Side-chain edits in a minibinder against a LysR family regulator

The target is a LysR family transcriptional regulator from Sphingobium fluviale.

Target sequence, possibly a single domain: MINAGRKRISRVNVRTFDIGKFDLNLLRALHMLLRERNVTRAANELHVTQQAMSGSLKRLRQHFDDPLFIRVGQHLEPTPMVLIFIES

Starting sequence of the 92-residue minibinder: DEEEVELSPRDKKILEEAKKAVKKAKNEKEREFGEQVIEAIKKGDLEEIMKIVKENADVPSEEQLEYLIKYLRGRMPEGAMVLYNLKKKLNQ

All structures and outcomes here are computed predictions, and none is a laboratory measurement.

The first step makes the edit Ala80Asp in the binder's fifth helix, where alanine rests against target Phe85. The calculation strongly disfavors it relative to the parent, meaning the best design so far. The variant cannot be placed reliably on the target, plausibly because a carboxylate beside an aromatic ring loses water without gaining a polar partner.

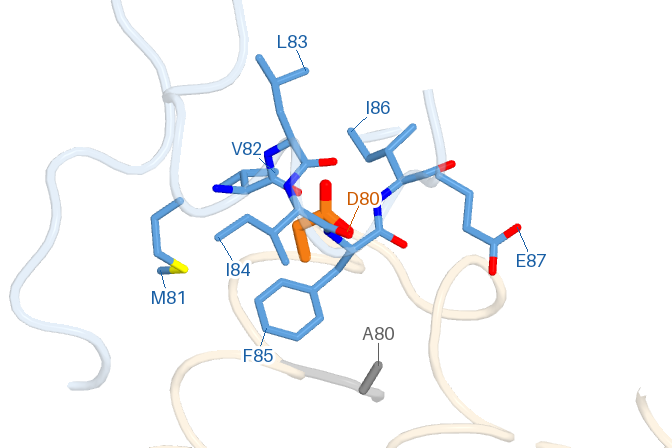
Ala80Asp overlaid on the parent's pose near target Phe85, with the old side chain gray, the new one orange and target residues blue. Throughout, dashed lines are the polar contacts of just the one model drawn; the description keeps to bonds found in a majority of the models.

The second step combines Met50Glu in helix 3 with Gly79Ala and Tyr84Ile in helix 5. Met50 lies against target Leu27, which Gly79 only grazes, while Tyr84 meets target Phe85. Predicted affinity is much lower, and no dependable binding mode emerges. A charge beside leucine, crowding at position 79 or the loss of an aromatic contact could each be responsible.

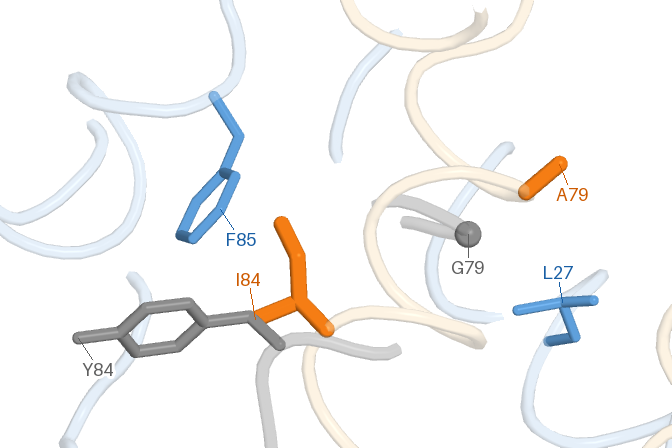
Tyr84Ile and Gly79Ala overlaid on the parent's pose, with target Leu27 and Phe85.

The third step, Leu86Tyr, replaces a helix 5 leucine that touches target Ile19. The predicted effect is positive, and this variant becomes the parent. Tyrosine keeps the Ile19 contact and also reaches target Phe17. Elsewhere, binder Val53, Lys54 and Lys89 gain contacts with target Ile19, Gly20 and Phe17, respectively. The larger ring probably covers more of this hydrophobic target loop and helps seat it against the binder.

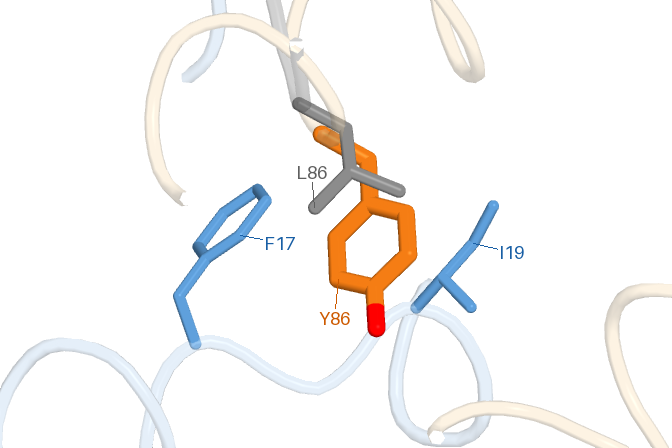
Leu86Tyr with target Phe17 and Ile19.

The fourth step introduces Ala57Arg, Arg73Ser and Leu90Phe. The binder's loop residues Ala57 and Arg73 touch target Ile19 and Phe85, respectively, whereas Leu90 in helix 5 has no consistent partner. The combination is heavily disfavored, and its placement is uncertain. Serine may be too short to cover Phe85, or arginine too bulky and polar beside Ile19.

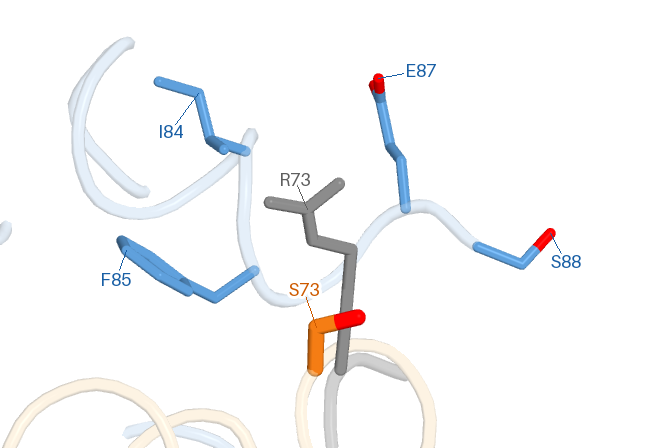
Arg73Ser overlaid on the parent's pose, with target Ile84, Phe85, Glu87 and Ser88.

The fifth step alters helix 5 through Met81Leu, Val82Tyr and Lys89Glu. Binder Met81 sits among target Leu30, Phe64, Val82 and Phe85; binder Val82 meets target Ile19 and Phe22; and Lys89 touches target Phe17. The predicted effect is strongly negative, with no trustworthy complex to inspect. Branched leucine may fit less well than flexible methionine, and tyrosine may overfill the valine's space, but the edits cannot be judged separately.

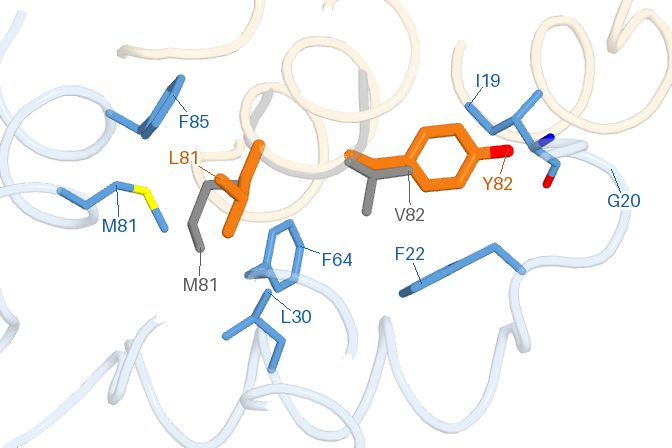
Met81Leu and Val82Tyr overlaid on the parent's pose, near target Ile19, Phe22, Leu30, Phe64 and Phe85.

The sixth step places Pro77Ile, Glu78Phe and Ala80Leu at the start of helix 5. Pro77 contacts target Phe85 and Ile86, and Ala80 shares Phe85. Glu78 lies along target Leu27, Leu30 and His31, hydrogen bonding to the histidine. Predicted affinity falls sharply, and the new contacts are unresolved. Three larger hydrophobic side chains may crowd a closely fitted surface, and phenylalanine cannot preserve the hydrogen bond.

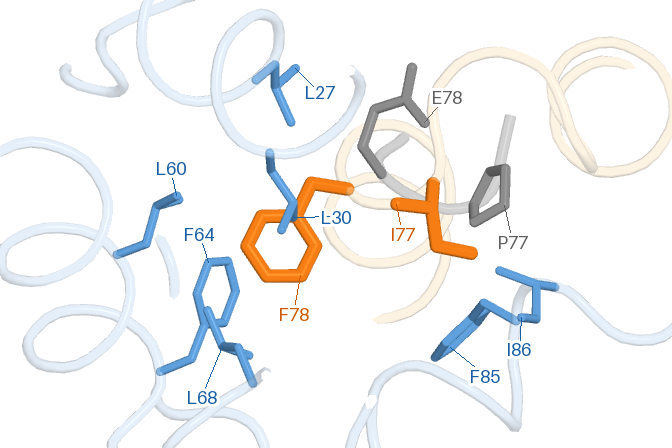
Glu78Phe and Pro77Ile near target Leu27, Leu30, Phe64, Phe85 and Ile86.

The seventh step joins Arg73Phe, Gly74Leu and Val82Phe. In the parent, Arg73 leans on target Phe85, Gly74 forms a backbone-to-backbone hydrogen bond with it, and binder Val82 touches target Ile19 and Phe22. The calculation strongly disfavors the variant and settles on no clear arrangement. Leucine may restrict a loop conformation that glycine allows, while a ring at position 82 may be too large.

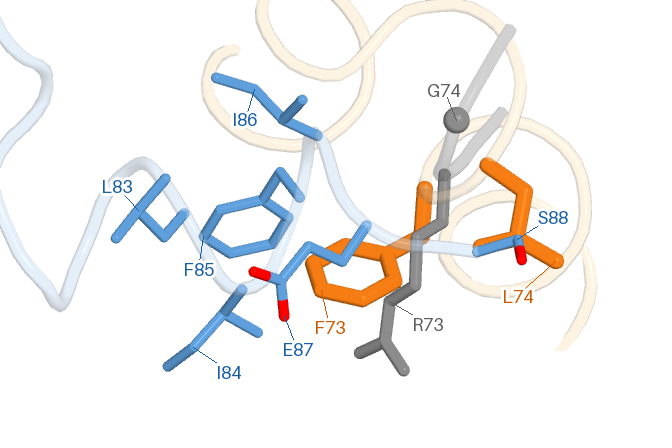
Arg73Phe and Gly74Leu overlaid on the parent's pose, with target Leu83 through Ser88.

The eighth step makes Lys13Glu, Val82Tyr and Tyr84Ile. Lys13 in helix 1 has no lasting target contact, whereas binder Val82 faces target Ile19 and Phe22, and Tyr84 faces target Phe85. Predicted affinity is far lower, again without a reliable geometry. Every aromatic replacement at position 82 has accompanied a large loss, which suggests limited room, although none was made alone.

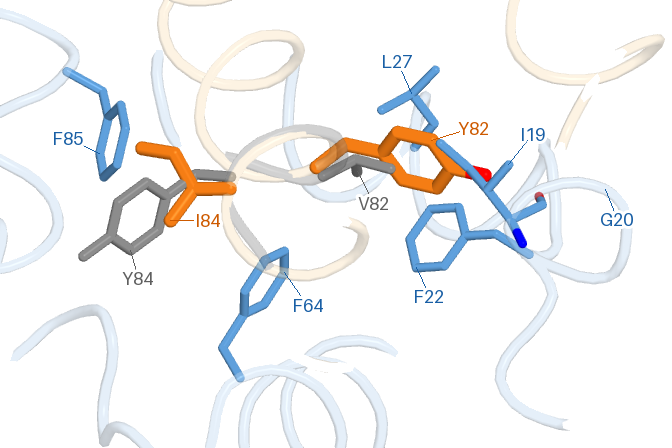
Val82Tyr and Tyr84Ile overlaid on the parent's pose, near target Ile19, Phe22 and Phe85.

The ninth step, Ala80Arg with Met81Ile and Tyr84Phe, changes three helix 5 residues that all touch target Phe85. The predicted effect is large and negative, and the binding mode is undefined. Phenylalanine retains the ring at position 84, so the bulky charge at 80 and the branching at 81 seem likelier causes, though neither is isolated.

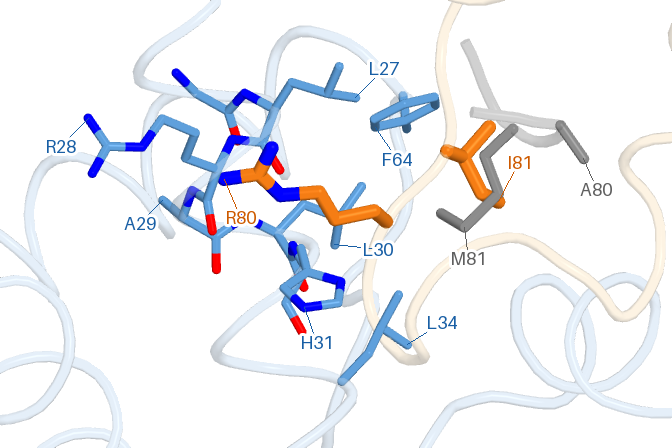
Met81Ile and Ala80Arg overlaid on the parent's pose, near target Leu27, Leu30, His31 and Phe64.

The tenth step is Pro77Tyr alone, at the proline that meets target Phe85 and Ile86. It is strongly disfavored and yields no credible placement. Tyrosine may lack the compact shape needed here, and it removes a backbone constraint that often suits the beginning of a helix.

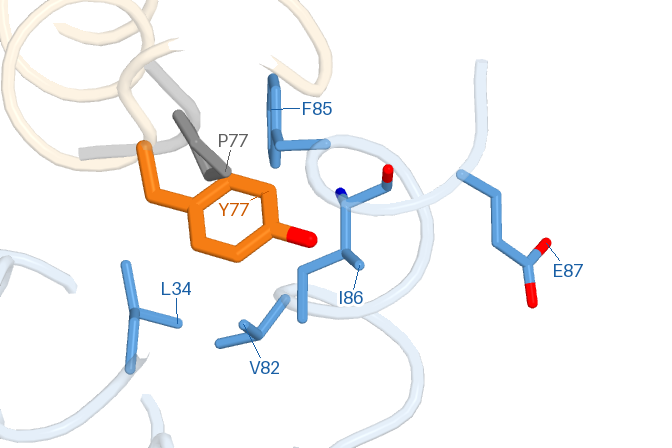
Pro77Tyr overlaid on the parent's pose, near target Leu34, Phe85 and Ile86.

The eleventh step, Ala80Asn, returns to the alanine beside target Phe85. Predicted affinity drops steeply, and the complex is poorly defined. Because asparagine is neutral, charge alone cannot explain both this result and that of aspartate. The position more likely needs a small, nonpolar side chain.

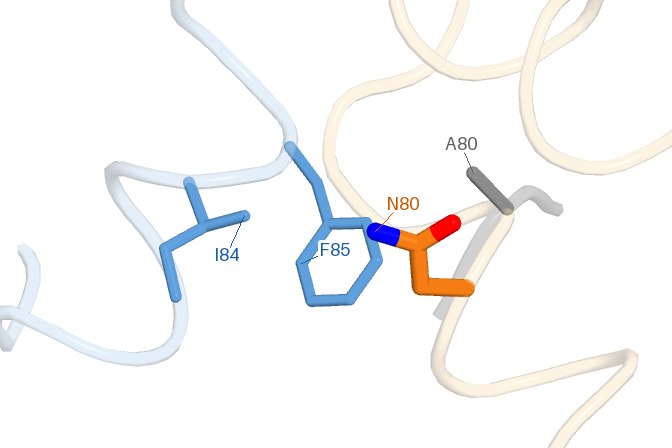
Ala80Asn overlaid on the parent's pose, with target Ile84 and Phe85.

The twelfth step, Pro77Ser, puts a small polar residue where proline touches target Phe85 and Ile86. The predicted effect is strongly negative, and no contacts can be assigned with confidence. Since both serine and tyrosine fare badly, proline's particular shape or rigidity probably matters more than size alone.

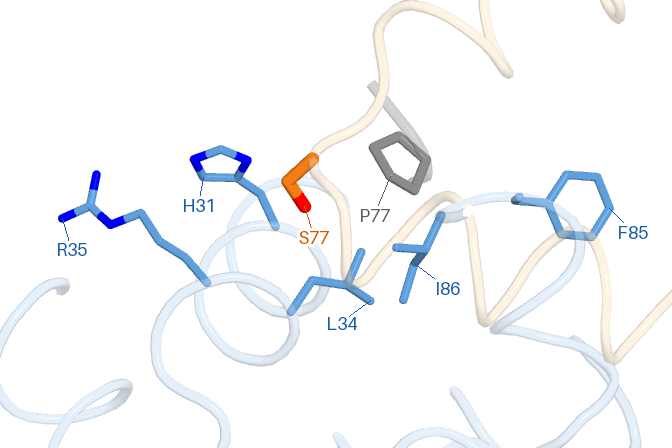
Pro77Ser overlaid on the parent's pose, near target His31, Leu34, Phe85 and Ile86.

The thirteenth step combines Arg73Val, Glu78Val and Leu90Trp. Arg73 covers target Phe85, Glu78 meets target Leu27, Leu30 and His31, and Leu90 has no regular partner. The calculation disfavors this variant by a wide margin. Val73 touches target Ser88 instead of Phe85, Val78 keeps its neighbors but loses the His31 hydrogen bond, and Trp90 remains unengaged. Binder Ala57 and Val82 also leave target Ile19. These losses apparently outweigh a new salt bridge from binder Glu47 to target Arg28 and new contacts from binder Val82 to target Phe17 and Phe64.

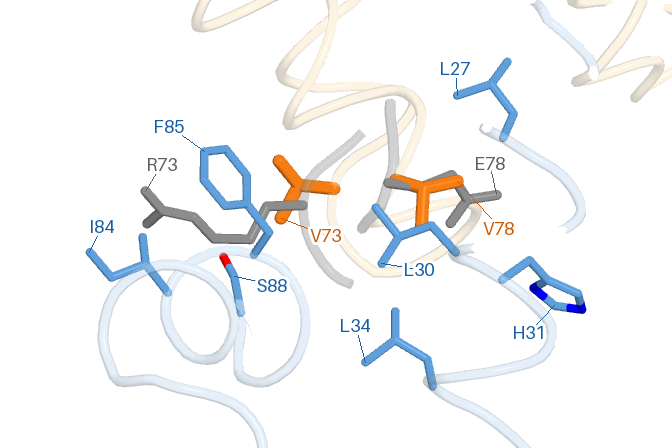
Glu78Val and Arg73Val near target Leu27, Leu30, His31, Phe85 and Ser88.

The fourteenth step introduces Lys54Arg, Asn85Arg and Lys89Arg. In helix 3, Lys54 hydrogen bonds to the backbone of target Gly20 and Phe22 and touches Gly20 and Leu24. In helix 5, Asn85 bonds to the backbone and side chain of target His63 and touches Phe64, while Lys89 meets target Phe17. Predicted affinity is higher, and all three edits join Tyr86 in the new parent.

Arg54 retains only the Leu24 contact. Arg85 keeps Phe64 and the His63 backbone bond while reaching Phe17, and Arg89 adds a hydrogen bond to the Phe17 backbone. Binder Arg73 also gains a bond to the backbone of target Ile84, although binder Ala57 loses target Ile19. Arginine may suit this surface because it can lie along aromatic rings while donating hydrogen bonds to backbone carbonyls, but no single edit can be credited.

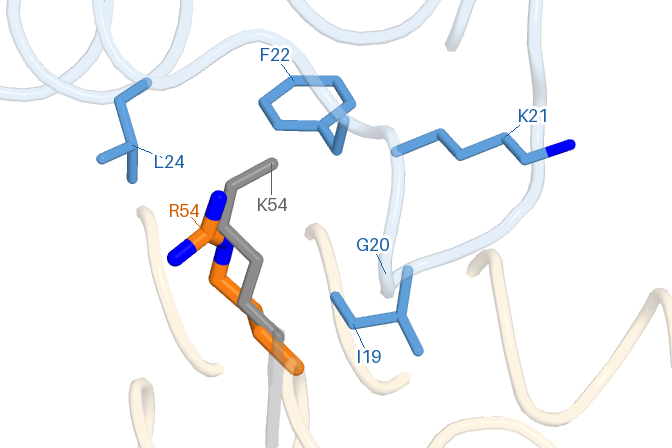
Lys54Arg with target Ile19 through Phe22 and Leu24.

The fifteenth step, Met76Ile, changes a loop residue just before helix 5 that only brushes target Leu27. The predicted effect is strongly negative. Ile76 makes no stable contact and the binder shifts, separating its Met81, Val82 and Arg85 from target Val82, Ile19 and Phe17, respectively. Methionine may help position the helix in a way that a beta-branched residue cannot.

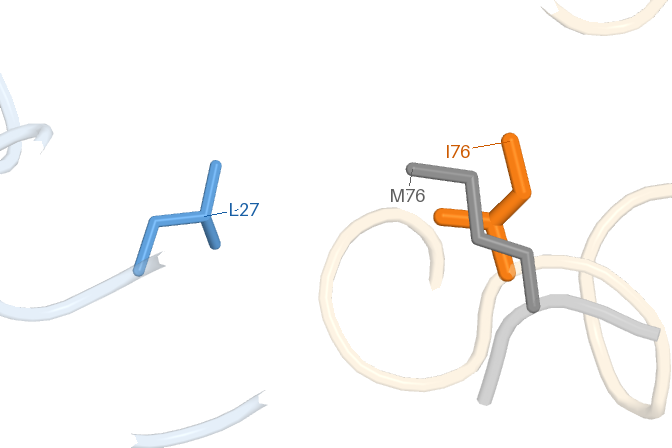
Met76Ile with target Leu27.

The sixteenth step, Arg54Lys, restores lysine where arginine touches target Leu24. Predicted affinity is much lower. Lysine finds no steady partner, and both the Arg85 contact and the Arg89 hydrogen bond with target Phe17 disappear. Arg54 therefore seems to support the other two arginines indirectly. That preference may depend on context, since lysine engaged the target before they were introduced.

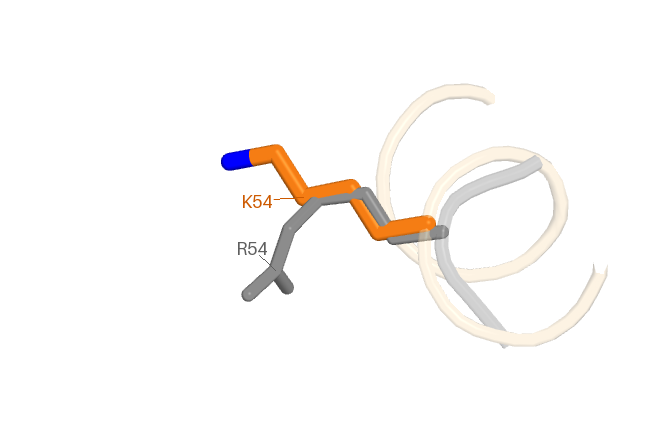
Arg54Lys with the parent overlaid on the new pose and no target residue close enough to draw.

The seventeenth step makes Lys51Arg at a helix 3 position without persistent target contact. Predicted affinity is essentially unchanged, and the parent is retained. Arginine likewise finds no partner, consistent with a charge-preserving exchange outside the interface.

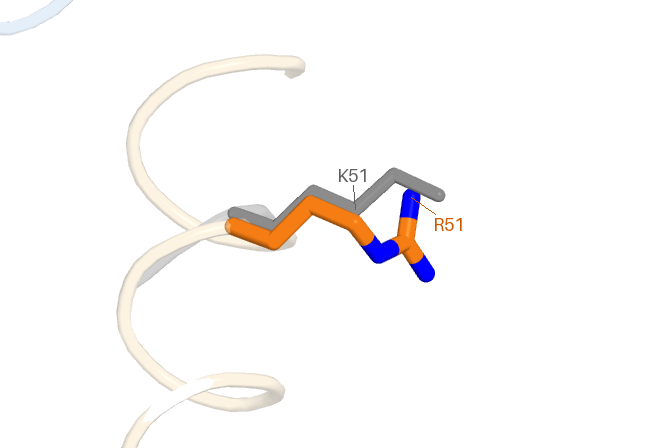
Lys51Arg, with no target residue near enough to show.

The eighteenth step, Gln64Asn, shortens a helix 4 side chain that does not steadily engage the target. The predicted effect is about neutral, so the parent stands. Asparagine is also unengaged, and its similar amide chemistry probably disturbs little.

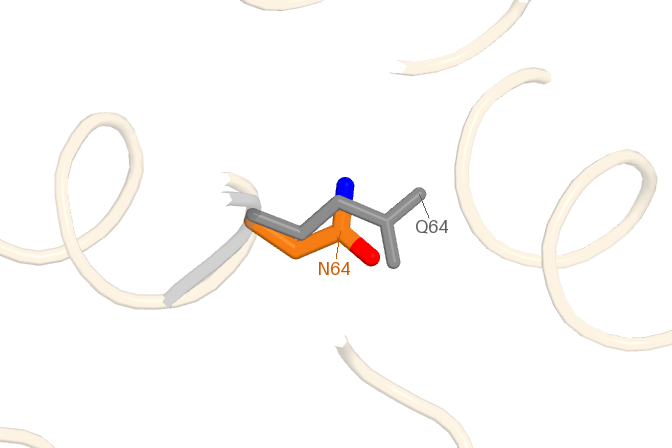
Gln64Asn with the parent overlaid on the new pose and no target residue within drawing range.

The best design carries Lys54Arg, Asn85Arg, Leu86Tyr and Lys89Arg. It is strongly favored over the starting design, and its interface is predicted with confidence.

Final sequence: DEEEVELSPRDKKILEEAKKAVKKAKNEKEREFGEQVIEAIKKGDLEEIMKIVRENADVPSEEQLEYLIKYLRGRMPEGAMVLYRYKKRLNQ

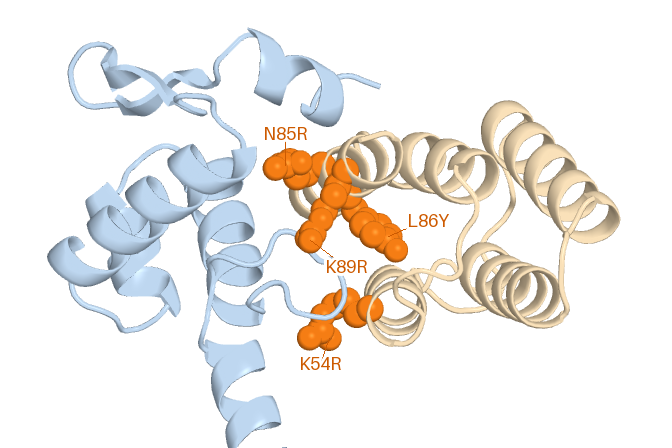
The final complex, with the target pale blue, the binder pale orange and side chains that differ from the start as orange spheres.

The predictions favor a binder whose fifth helix and preceding loop fit closely around target Phe85, using a long Arg73, a backbone bond from Gly74, a rigid Pro77, a small Ala80, a flexible Met81 and an aromatic Tyr84. Binder Glu78 supplies a hydrogen bond to target His31, and a compact Val82 fits against target Ile19 and Phe22. The predicted gains center on the target stretch from Phe17 to Leu24, with tyrosine at binder position 86 and arginines at 54, 85 and 89 taken together. Single edits argue against polar residues at 80, replacing Pro77, isoleucine at 76 and returning Arg54 to lysine. Combined edits suggest, less directly, avoiding branched residues at 81, rings at 82 and hydrophobic replacements for Glu78.